# Antibody Fv substitutions against a Brevundimonas PilZ domain-containing protein

Target sequence: MRGTDNRRRERPRIAVTAQIVHGPMKETHAVVVRNMHEGGAKVRLTSTRGVMLSGPVILKLTTEERHCTVVWQAGDEVGLRFSQQS

Starting Fv: VH: EVQLEESGPELVKPGASVKISCKASGYTFTGYLMNWLRQKPGQGLEWIGWVNKSVTNYNEKFKDKATLTADTSSSIVYMHLSSLTSDDNAVYFCTRTDNYSEFAYWGEGTLLTVSS VL: DILMTQTPLSLPVSLGDQASISCRSSQSLYQELFDPDLEWYLQKPGQSPTLLIYKVSNRASGVPDRFSGSGSGTDFTLKISRVEAEDLGVYYCFQDLHDQYTFGAGTKLEVK

Here is the predicted structure of the unmutated complex.
Amino acid sequence: MRGTDNRRRERPRIAVTAQIVHGPMKETHAVVVRNMHEGGAKVRLTSTRGVMLSGPVILKLTTEERHCTVVWQAGDEVGLRFSQQS
Amino acid sequence: EVQLEESGPELVKPGASVKISCKASGYTFTGYLMNWLRQKPGQGLEWIGWVNKSVTNYNEKFKDKATLTADTSSSIVYMHLSSLTSDDNAVYFCTRTDNYSEFAYWGEGTLLTVSS
Amino acid sequence: DILMTQTPLSLPVSLGDQASISCRSSQSLYQELFDPDLEWYLQKPGQSPTLLIYKVSNRASGVPDRFSGSGSGTDFTLKISRVEAEDLGVYYCFQDLHDQYTFGAGTKLEVK
Repeated sequence: MRGTDNRRRERPRIAVTAQIVHGPMKETHAVVVRNMHEGGAKVRLTSTRGVMLSGPVILKLTTEERHCTVVWQAGDEVGLRFSQQS
Repeated sequence: EVQLEESGPELVKPGASVKISCKASGYTFTGYLMNWLRQKPGQGLEWIGWVNKSVTNYNEKFKDKATLTADTSSSIVYMHLSSLTSDDNAVYFCTRTDNYSEFAYWGEGTLLTVSS
Repeated sequence: DILMTQTPLSLPVSLGDQASISCRSSQSLYQELFDPDLEWYLQKPGQSPTLLIYKVSNRASGVPDRFSGSGSGTDFTLKISRVEAEDLGVYYCFQDLHDQYTFGAGTKLEVK
């Protein structure tokens, strides 16, 4: 099998409920993870409308946490790049 | 085997409401999104919205027309359509996502006829 | 909104011909970190649609090699190398960038 380091190889297109922790006050926002791969995640804000996120966030999944940087946001959809140290 | 069984055809009068169902089997129900789409006679496809548990996402065009719910204990999703007019005449499909695509599995469709 | 324009709307062919269907988006489908979610569907007469191509160029399970997808940015193409009778029907492209779920209007592939 040929090895490919493809950071764009996406995981399931399903609703995985999760939380984003943002800012020094550790504000939490409910999200649904729409896509995820080794380099990042695409999530949708579900409970906090109109919130603009930037910079570092923590994506809290059921079994793990990922340190991320917000790469883009379009409405309630947010692109997150994972920290390479994780 | 993944199966999506939609409720049978509906014939209703203008102004009424209808609730269409889609029973899912052959997989872990809460692990995937269920979409609803419509297709008017002789026309293309329109996305209405998706539901998973209590989380929903709607096409703005349909947010005052359609309400999506799920009953996880019975593995059924529902679409409630309100204030029906002849503009709502269509076949309505439920679909399920998979790992890479939005509409991987399709129900056979539910024909809705709004007639005076 | 992101509009998807399919051309042609009707494509008459002889069986065995190559067919080519274009889908153009009103804005680029590029997104950082993720491949475009550009999909192709076939709806045969009297049936529900079925998935042919996902992520621009990947054939769904059971889809013959004669189907291929390509494109980037705003321009996408579905090709059928040798049309068979079972390929007749209406083809739709689809995209969902930033929760904007839109289909092309469809291309009817029919025998001339």

The site on this PilZ domain-containing protein was largely a basic strand surface. The starting light chain met target His37, Lys42, Trp72 and Arg81, the heavy chain met Pro12, Ile14 and Ala15, and both reached Arg34 and Arg44. Numbering is sequential along each chain, with no antibody scheme.

All structures and binding outcomes here are predictions, not experimental measurements. Each trial was compared with the parent, the best design up to that point.

## Trial 1: heavy-chain N57D

Heavy-chain Asn57, in CDR-H2, hydrogen-bonded to target Arg44 and lay against it. With Asp, computed binding was essentially unchanged, and the parent stayed. A salt bridge replaced the hydrogen bond, apparently an even trade.

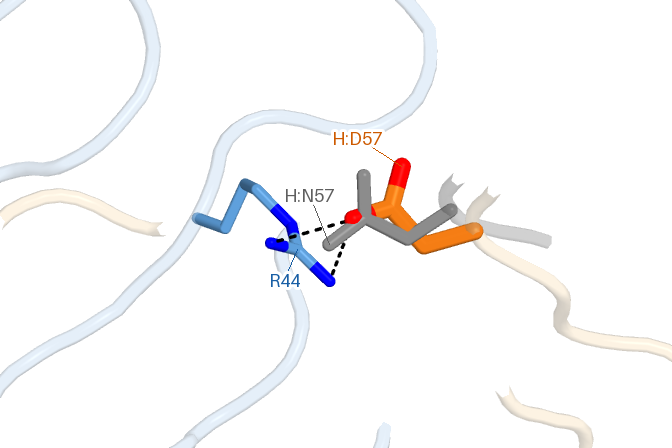
Heavy-chain N57D beside target Arg44, with the old side chain gray, the new one orange and the target blue. Dashes in these pictures mark polar contacts in a single prediction; the text follows the consensus of the predictions, so the two can differ.

## Trial 2: heavy-chain N99R

Heavy-chain Asn99, in CDR-H3, rested against target Pro12. The Arg variant ranked lower and was dropped. It kept that contact but found no new partner, and positive charge may be unwelcome beside this arginine-rich target loop.

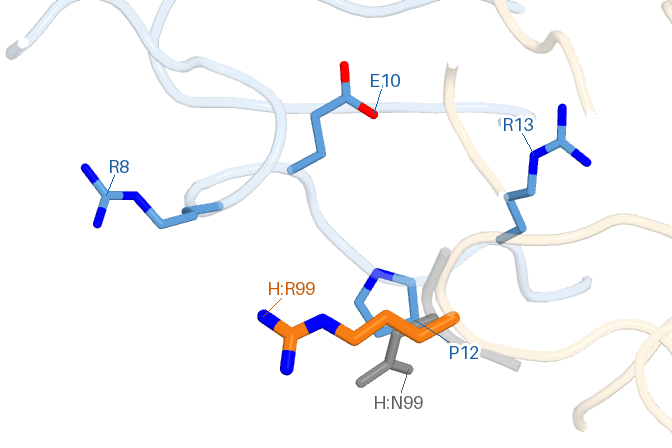
Heavy-chain N99R with target Arg8, Glu10, Pro12 and Arg13.

## Trial 3: light-chain D37W

Light-chain Asp37, in CDR-L1, formed a salt bridge with target Lys42. Trp made the modelled interaction stronger, and this variant became the parent.

The indole lay against target Arg13, while heavy-chain Tyr32, Leu33 and Trp50 gained contacts with target Pro12, Arg13 and Ala15, respectively. This packing presumably outweighed the loss of the Lys42 bridge and of heavy-chain links to target Arg34 and Arg44.

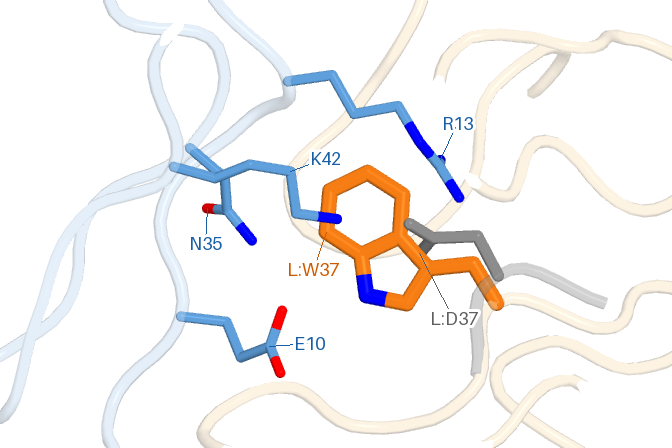
Light-chain D37W with target Glu10, Arg13, Asn35 and Lys42.

## Trial 4: heavy-chain D98N/E102K, light-chain L33I/H98F

Heavy-chain Asp98 grazed target Pro12 and Arg13, and Glu102 lay against Arg13. Light-chain Leu33 contacted target Val71 and Arg81 and made backbone hydrogen bonds to Arg8 and His37, while light-chain His98 hydrogen-bonded to target Glu77. Computed binding fell sharply, so the set was discarded.

The pose shifted, light-chain Ile33 lost target Val71, and Phe98 lost the Glu77 bond. Heavy-chain Lys102 bonded to the backbone of target Arg34 but sat near its positive charge. Repulsion may have contributed, though no substitution was isolated.

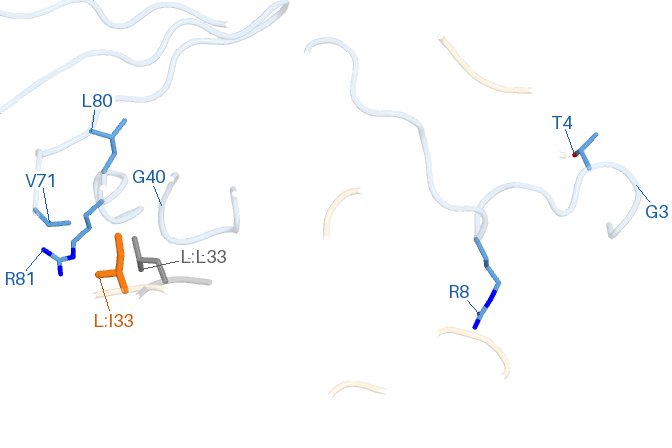
Light-chain L33I with target Arg8, Val71, Leu80 and Arg81.

## Trial 5: light-chain E32P

Light-chain Glu32 made a salt bridge with target Arg81 and a backbone hydrogen bond to Trp72. The Pro variant ranked below the parent and was not kept. It retained the backbone bond and leaned on target Trp72, so the missing salt bridge was the likely cost.

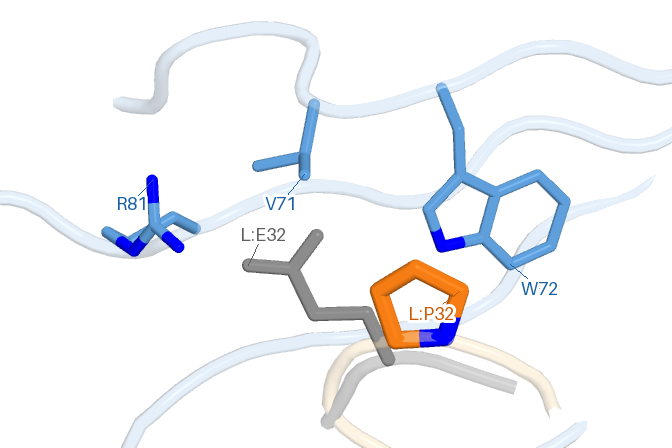
Light-chain E32P with target Val71, Trp72 and Arg81.

## Trial 6: heavy-chain E102D, light-chain F34Q/D35E/K55Y

Heavy-chain Glu102 touched target Arg13. Light-chain Phe34 nestled among target Asn35, His37, Ala41, Lys42 and Trp72, while light-chain Asp35 and Lys55 paired with target Arg8 and Glu10, respectively. This combination ranked far lower and was rejected. No reliable pose emerged, so losing the well-surrounded aromatic ring is only one possible explanation.

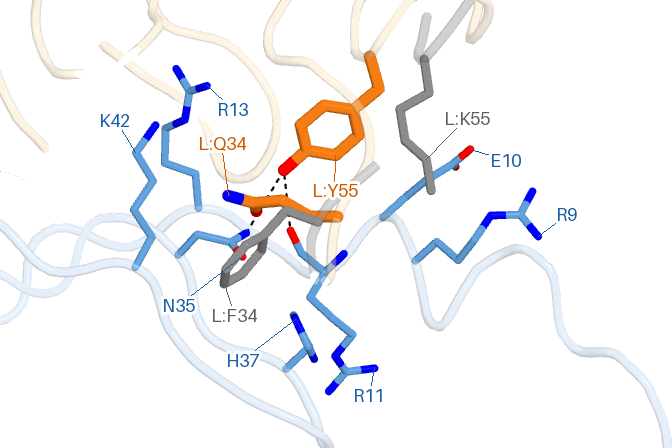
Light-chain F34Q/K55Y with target Glu10, Arg13, Asn35, His37 and Lys42.

## Trial 7: heavy-chain G31N/A104D

Neither heavy-chain Gly31, in CDR-H1, nor Ala104, in CDR-H3, touched the target consistently. Computed binding went up, and both substitutions were carried forward.

Heavy-chain Asn31 brushed target Arg13, Ile14 and Val16, while Asp104 had no steady partner. The pose shifted, bringing heavy-chain Trp50, Val55 and Asn57 to target Val32, Thr46 and Arg44 at the expense of contacts with Arg13 to Ala15. The gain may reflect this reseating and cannot be assigned to either substitution.

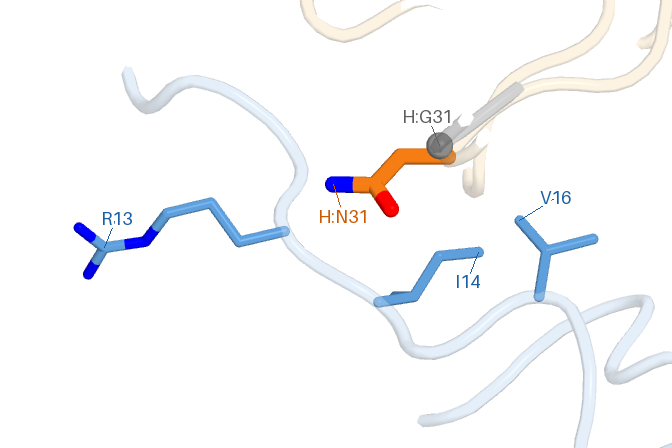
Heavy-chain G31N with target Arg13, Ile14 and Val16, the old binder laid onto the new pose.

## Trial 8: light-chain Q31H/H98N

Light-chain Gln31 hydrogen-bonded to target Lys42 and lay against it and Trp72, while light-chain His98 touched target Ala74. The modelled interaction became much weaker, and the parent stood. The complex was too uncertain to read contacts from, leaving either substitution a possible cause.

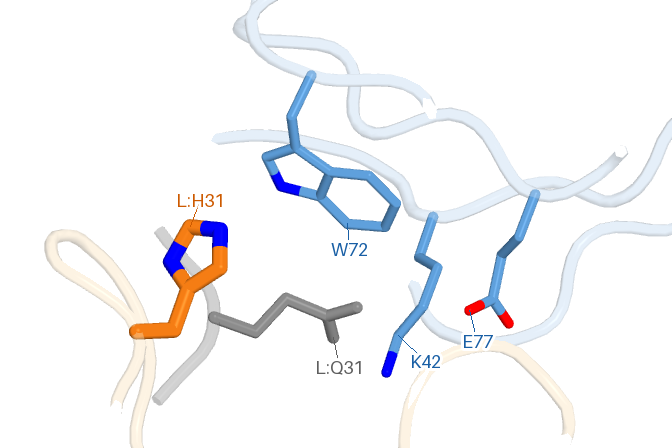
Light-chain Q31H with target Lys42, Trp72 and Glu77, the variant laid onto the parent's pose.

## Trial 9: heavy-chain N57D, light-chain Q31W/S61Y/H98Y

Heavy-chain Asn57 bonded to target Arg44. Light-chain Gln31 met target Lys42 and Trp72, Ser61 skimmed Arg7, and His98 touched Ala74. The variant ranked far lower and was set aside, again without a dependable pose. Replacing light-chain Gln31 was common to this trial and the previous one, but so was replacing His98.

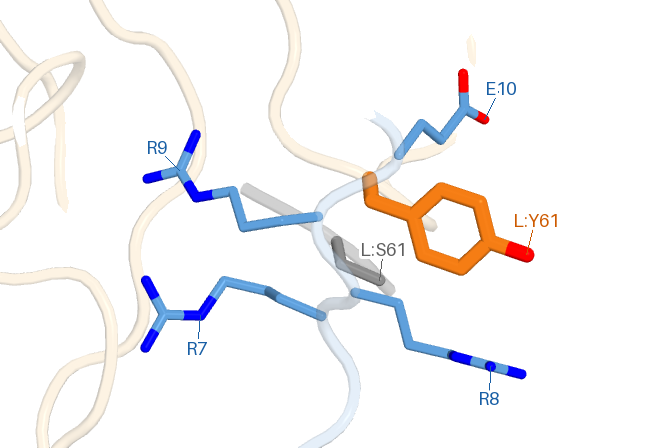
Light-chain S61Y with target Arg7, Arg8, Arg9 and Glu10.

## Trial 10: heavy-chain S54D/N57H

Heavy-chain Ser54 had no regular target contact, and Asn57 bonded to target Arg44. Computed binding held level, leaving the parent in place. Heavy-chain Asp54 found no partner and His57 reproduced the Asn contacts, suggesting that position 57 accepts several polar side chains.

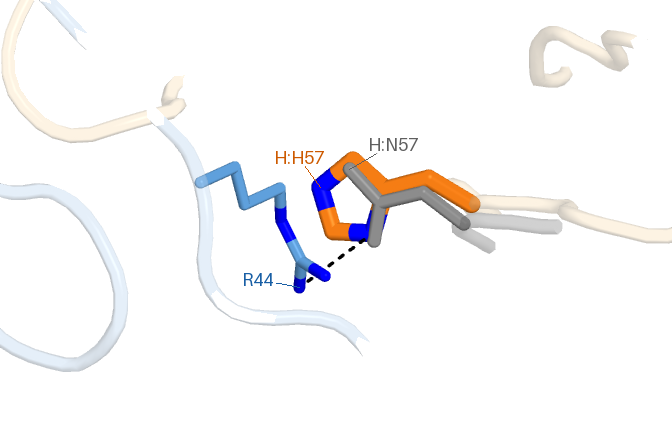
Heavy-chain N57H beside target Arg44.

## Trial 11: heavy-chain Y32H/L33F/N57A, light-chain S61F

Heavy-chain Tyr32 lightly touched target Pro12 and Val16, Leu33 brushed Val16, Val32 and Arg34, and Asn57 bonded to Arg44. Light-chain Ser61 grazed target Arg7. Computed binding went down, and none of these was kept.

Heavy-chain Phe33 pressed against target Val32 and Arg34, and light-chain Phe61 against Arg7. However, the pose moved, heavy-chain Ala57 lost the Arg44 bond, and heavy-chain Glu102 and light-chain Asp96 lost their salt bridges to target Arg34. The added packing apparently did not compensate.

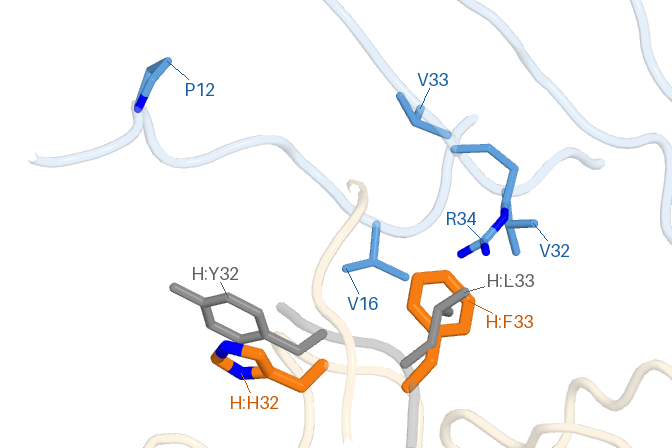
Heavy-chain Y32H/L33F with target Pro12, Val16, Val32 and Arg34.

## Trial 12: heavy-chain E102W

In this parent, heavy-chain Glu102 formed a salt bridge with target Arg34. Trp weakened the modelled interaction greatly and was rejected. The ring did lie against Arg34, but in this pose that was probably a poor replacement for a complementary charge.

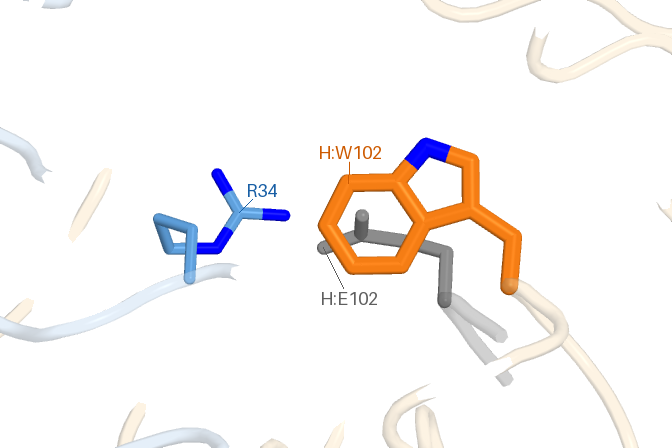
Heavy-chain E102W beside target Arg34.

## Trial 13: heavy-chain N99S

Heavy-chain Asn99 now touched target Ile14 and hydrogen-bonded to Asn35 and the backbone of Met36. The Ser variant ranked lower, so Asn stayed. The pose shifted and only the Ile14 contact survived at this position, suggesting that Ser was too short to maintain the bonding network.

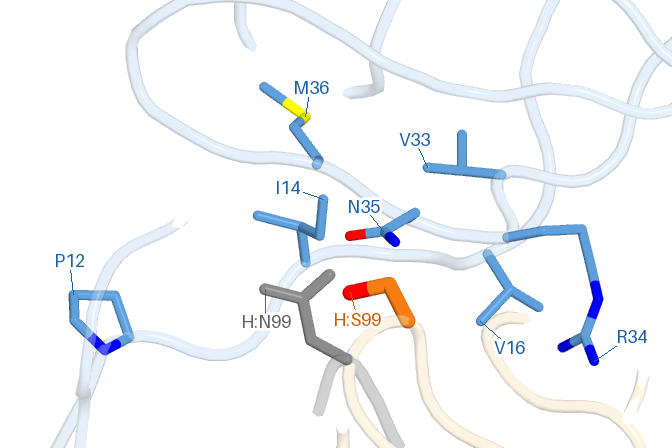
Heavy-chain N99S with target Ile14, Asn35 and Met36.

## Trial 14: heavy-chain N99S, light-chain S61G

Heavy-chain Asn99 bonded to target Asn35 and Met36, while light-chain Ser61 skimmed target Arg7. Computed binding declined, and the pair was dropped. Heavy-chain Ser99 made only glancing contacts, and light-chain Gly61 just reached target Asp5. Given the previous trial, N99S was probably enough to explain the decline.

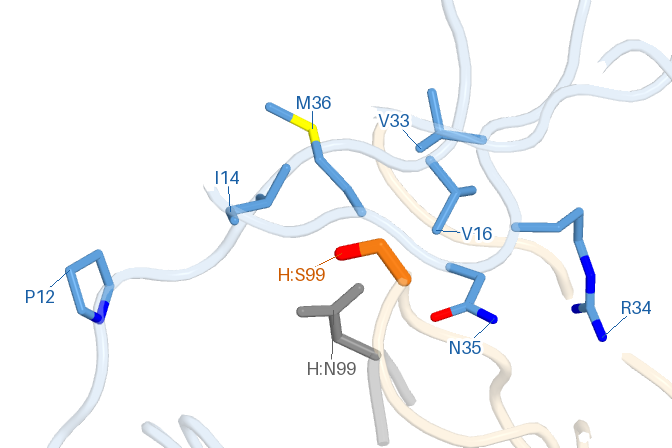
Heavy-chain N99S with target Ile14, Val16, Val33, Asn35 and Met36.

## Trial 15: heavy-chain N57H/Y100E, light-chain W37D/H98N

Heavy-chain Asn57 bonded to target Arg44, and Tyr100 brushed Arg8 and Glu10. Light-chain Trp37 now lay against target Asn35, and His98 against Ala74. The variant ranked higher and became the parent.

Light-chain Asp37 restored the salt bridge to target Lys42, and heavy-chain Glu100 sat loosely by target Arg11 and Asn35. Heavy-chain His57 and light-chain Asn98 kept their predecessors' contacts. Better charge matching may have helped, especially as Trp37 no longer had its original partner, target Arg13, but the credit cannot be divided. The tolerance of H98N here pointed toward Q31H as the problem in trial 8.

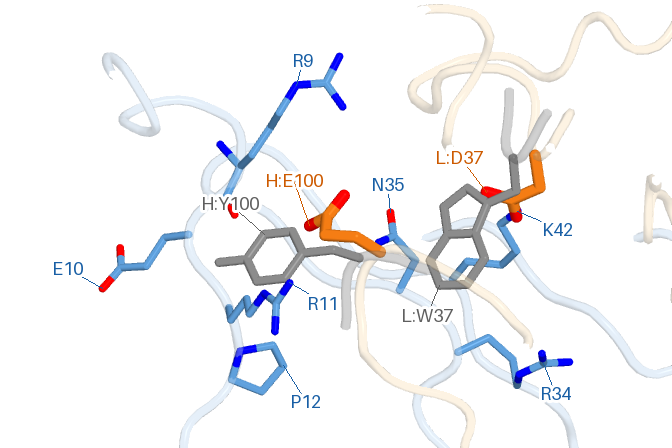
Heavy-chain Y100E and light-chain W37D with target Arg11, Arg34, Asn35 and Lys42.

## Trial 16: light-chain D37Y/N98G

Light-chain Asp37 paired with target Lys42, and Asn98 touched target Ala74. Computed binding dropped steeply, so the parent was retained. In a shifted pose, light-chain Tyr37 hydrogen-bonded to target Asn35, and the Gly98 backbone to Glu77. The lost salt bridge may have mattered, but Trp had worked without it earlier, and Gly may also have loosened CDR-L3.

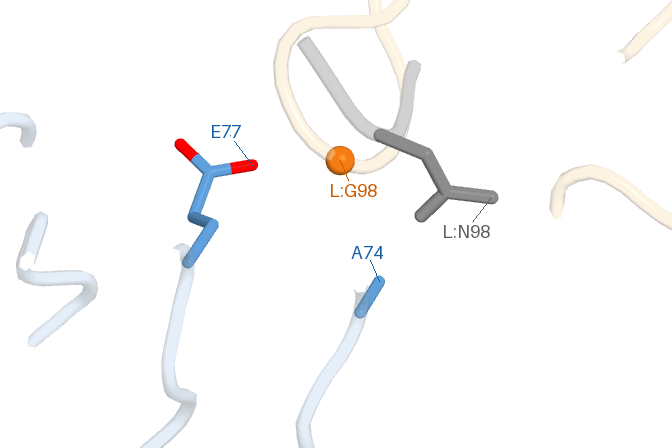
Light-chain N98G with target Ala74 and Glu77.

## Trial 17: light-chain F34V

Light-chain Phe34 sat among target His37, Gly40, Ala41, Lys42 and Trp72. With Val, the modelled interaction was much weaker, and Phe stayed. Val reached only target Asn35 and Lys42, and the pose shifted. The ring probably anchored CDR-L1 by filling space that smaller side chains could not, consistent with the F34Q combination in trial 6.

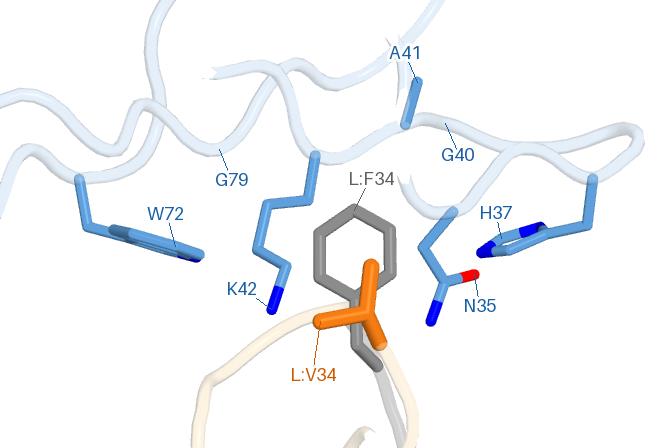
Light-chain F34V with target His37, Gly40, Ala41, Lys42 and Trp72.

## The final design and what the target favors

The best design came from trial 15 and ranked far above the start, with a confidently predicted interface. It carried heavy-chain G31N/N57H/Y100E/A104D and light-chain H98N, with light-chain position 37 back at Asp.

Final Fv: VH: EVQLEESGPELVKPGASVKISCKASGYTFTNYLMNWLRQKPGQGLEWIGWVNKSVTHYNEKFKDKATLTADTSSSIVYMHLSSLTSDDNAVYFCTRTDNESEFDYWGEGTLLTVSS VL: DILMTQTPLSLPVSLGDQASISCRSSQSLYQELFDPDLEWYLQKPGQSPTLLIYKVSNRASGVPDRFSGSGSGTDFTLKISRVEAEDLGVYYCFQDLNDQYTFGAGTKLEVK

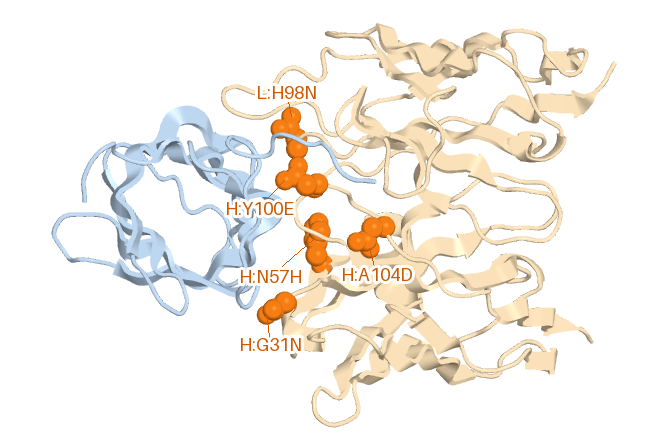
The final complex, with the target pale blue, the binder pale orange and side chains that differ from the start as orange spheres.

The predictions favored an aromatic anchor amid acidic and polar side chains. The clearest preferences were light-chain Phe34 between target His37, Lys42 and Trp72, heavy-chain Glu102 facing target Arg34, light-chain Glu32 facing target Arg81, and heavy-chain Asn99 bonding to target Asn35 and Met36. Light-chain Gln31 at target Lys42 also looked worth keeping, on less direct evidence.

Light-chain Asp96 and Asp99 added salt bridges to target Arg34, though neither was varied. Light-chain position 37 depended on context, with Trp favored when it reached target Arg13 and Asp pairing with Lys42 in the final pose. Heavy-chain position 57 accepted Asn, Asp or His beside target Arg44.

The predictions argued against shrinking light-chain Phe34 or heavy-chain Asn99, adding positive charge to CDR-H3, and trading the final salt bridges to target Arg34 or Arg81 for packing alone.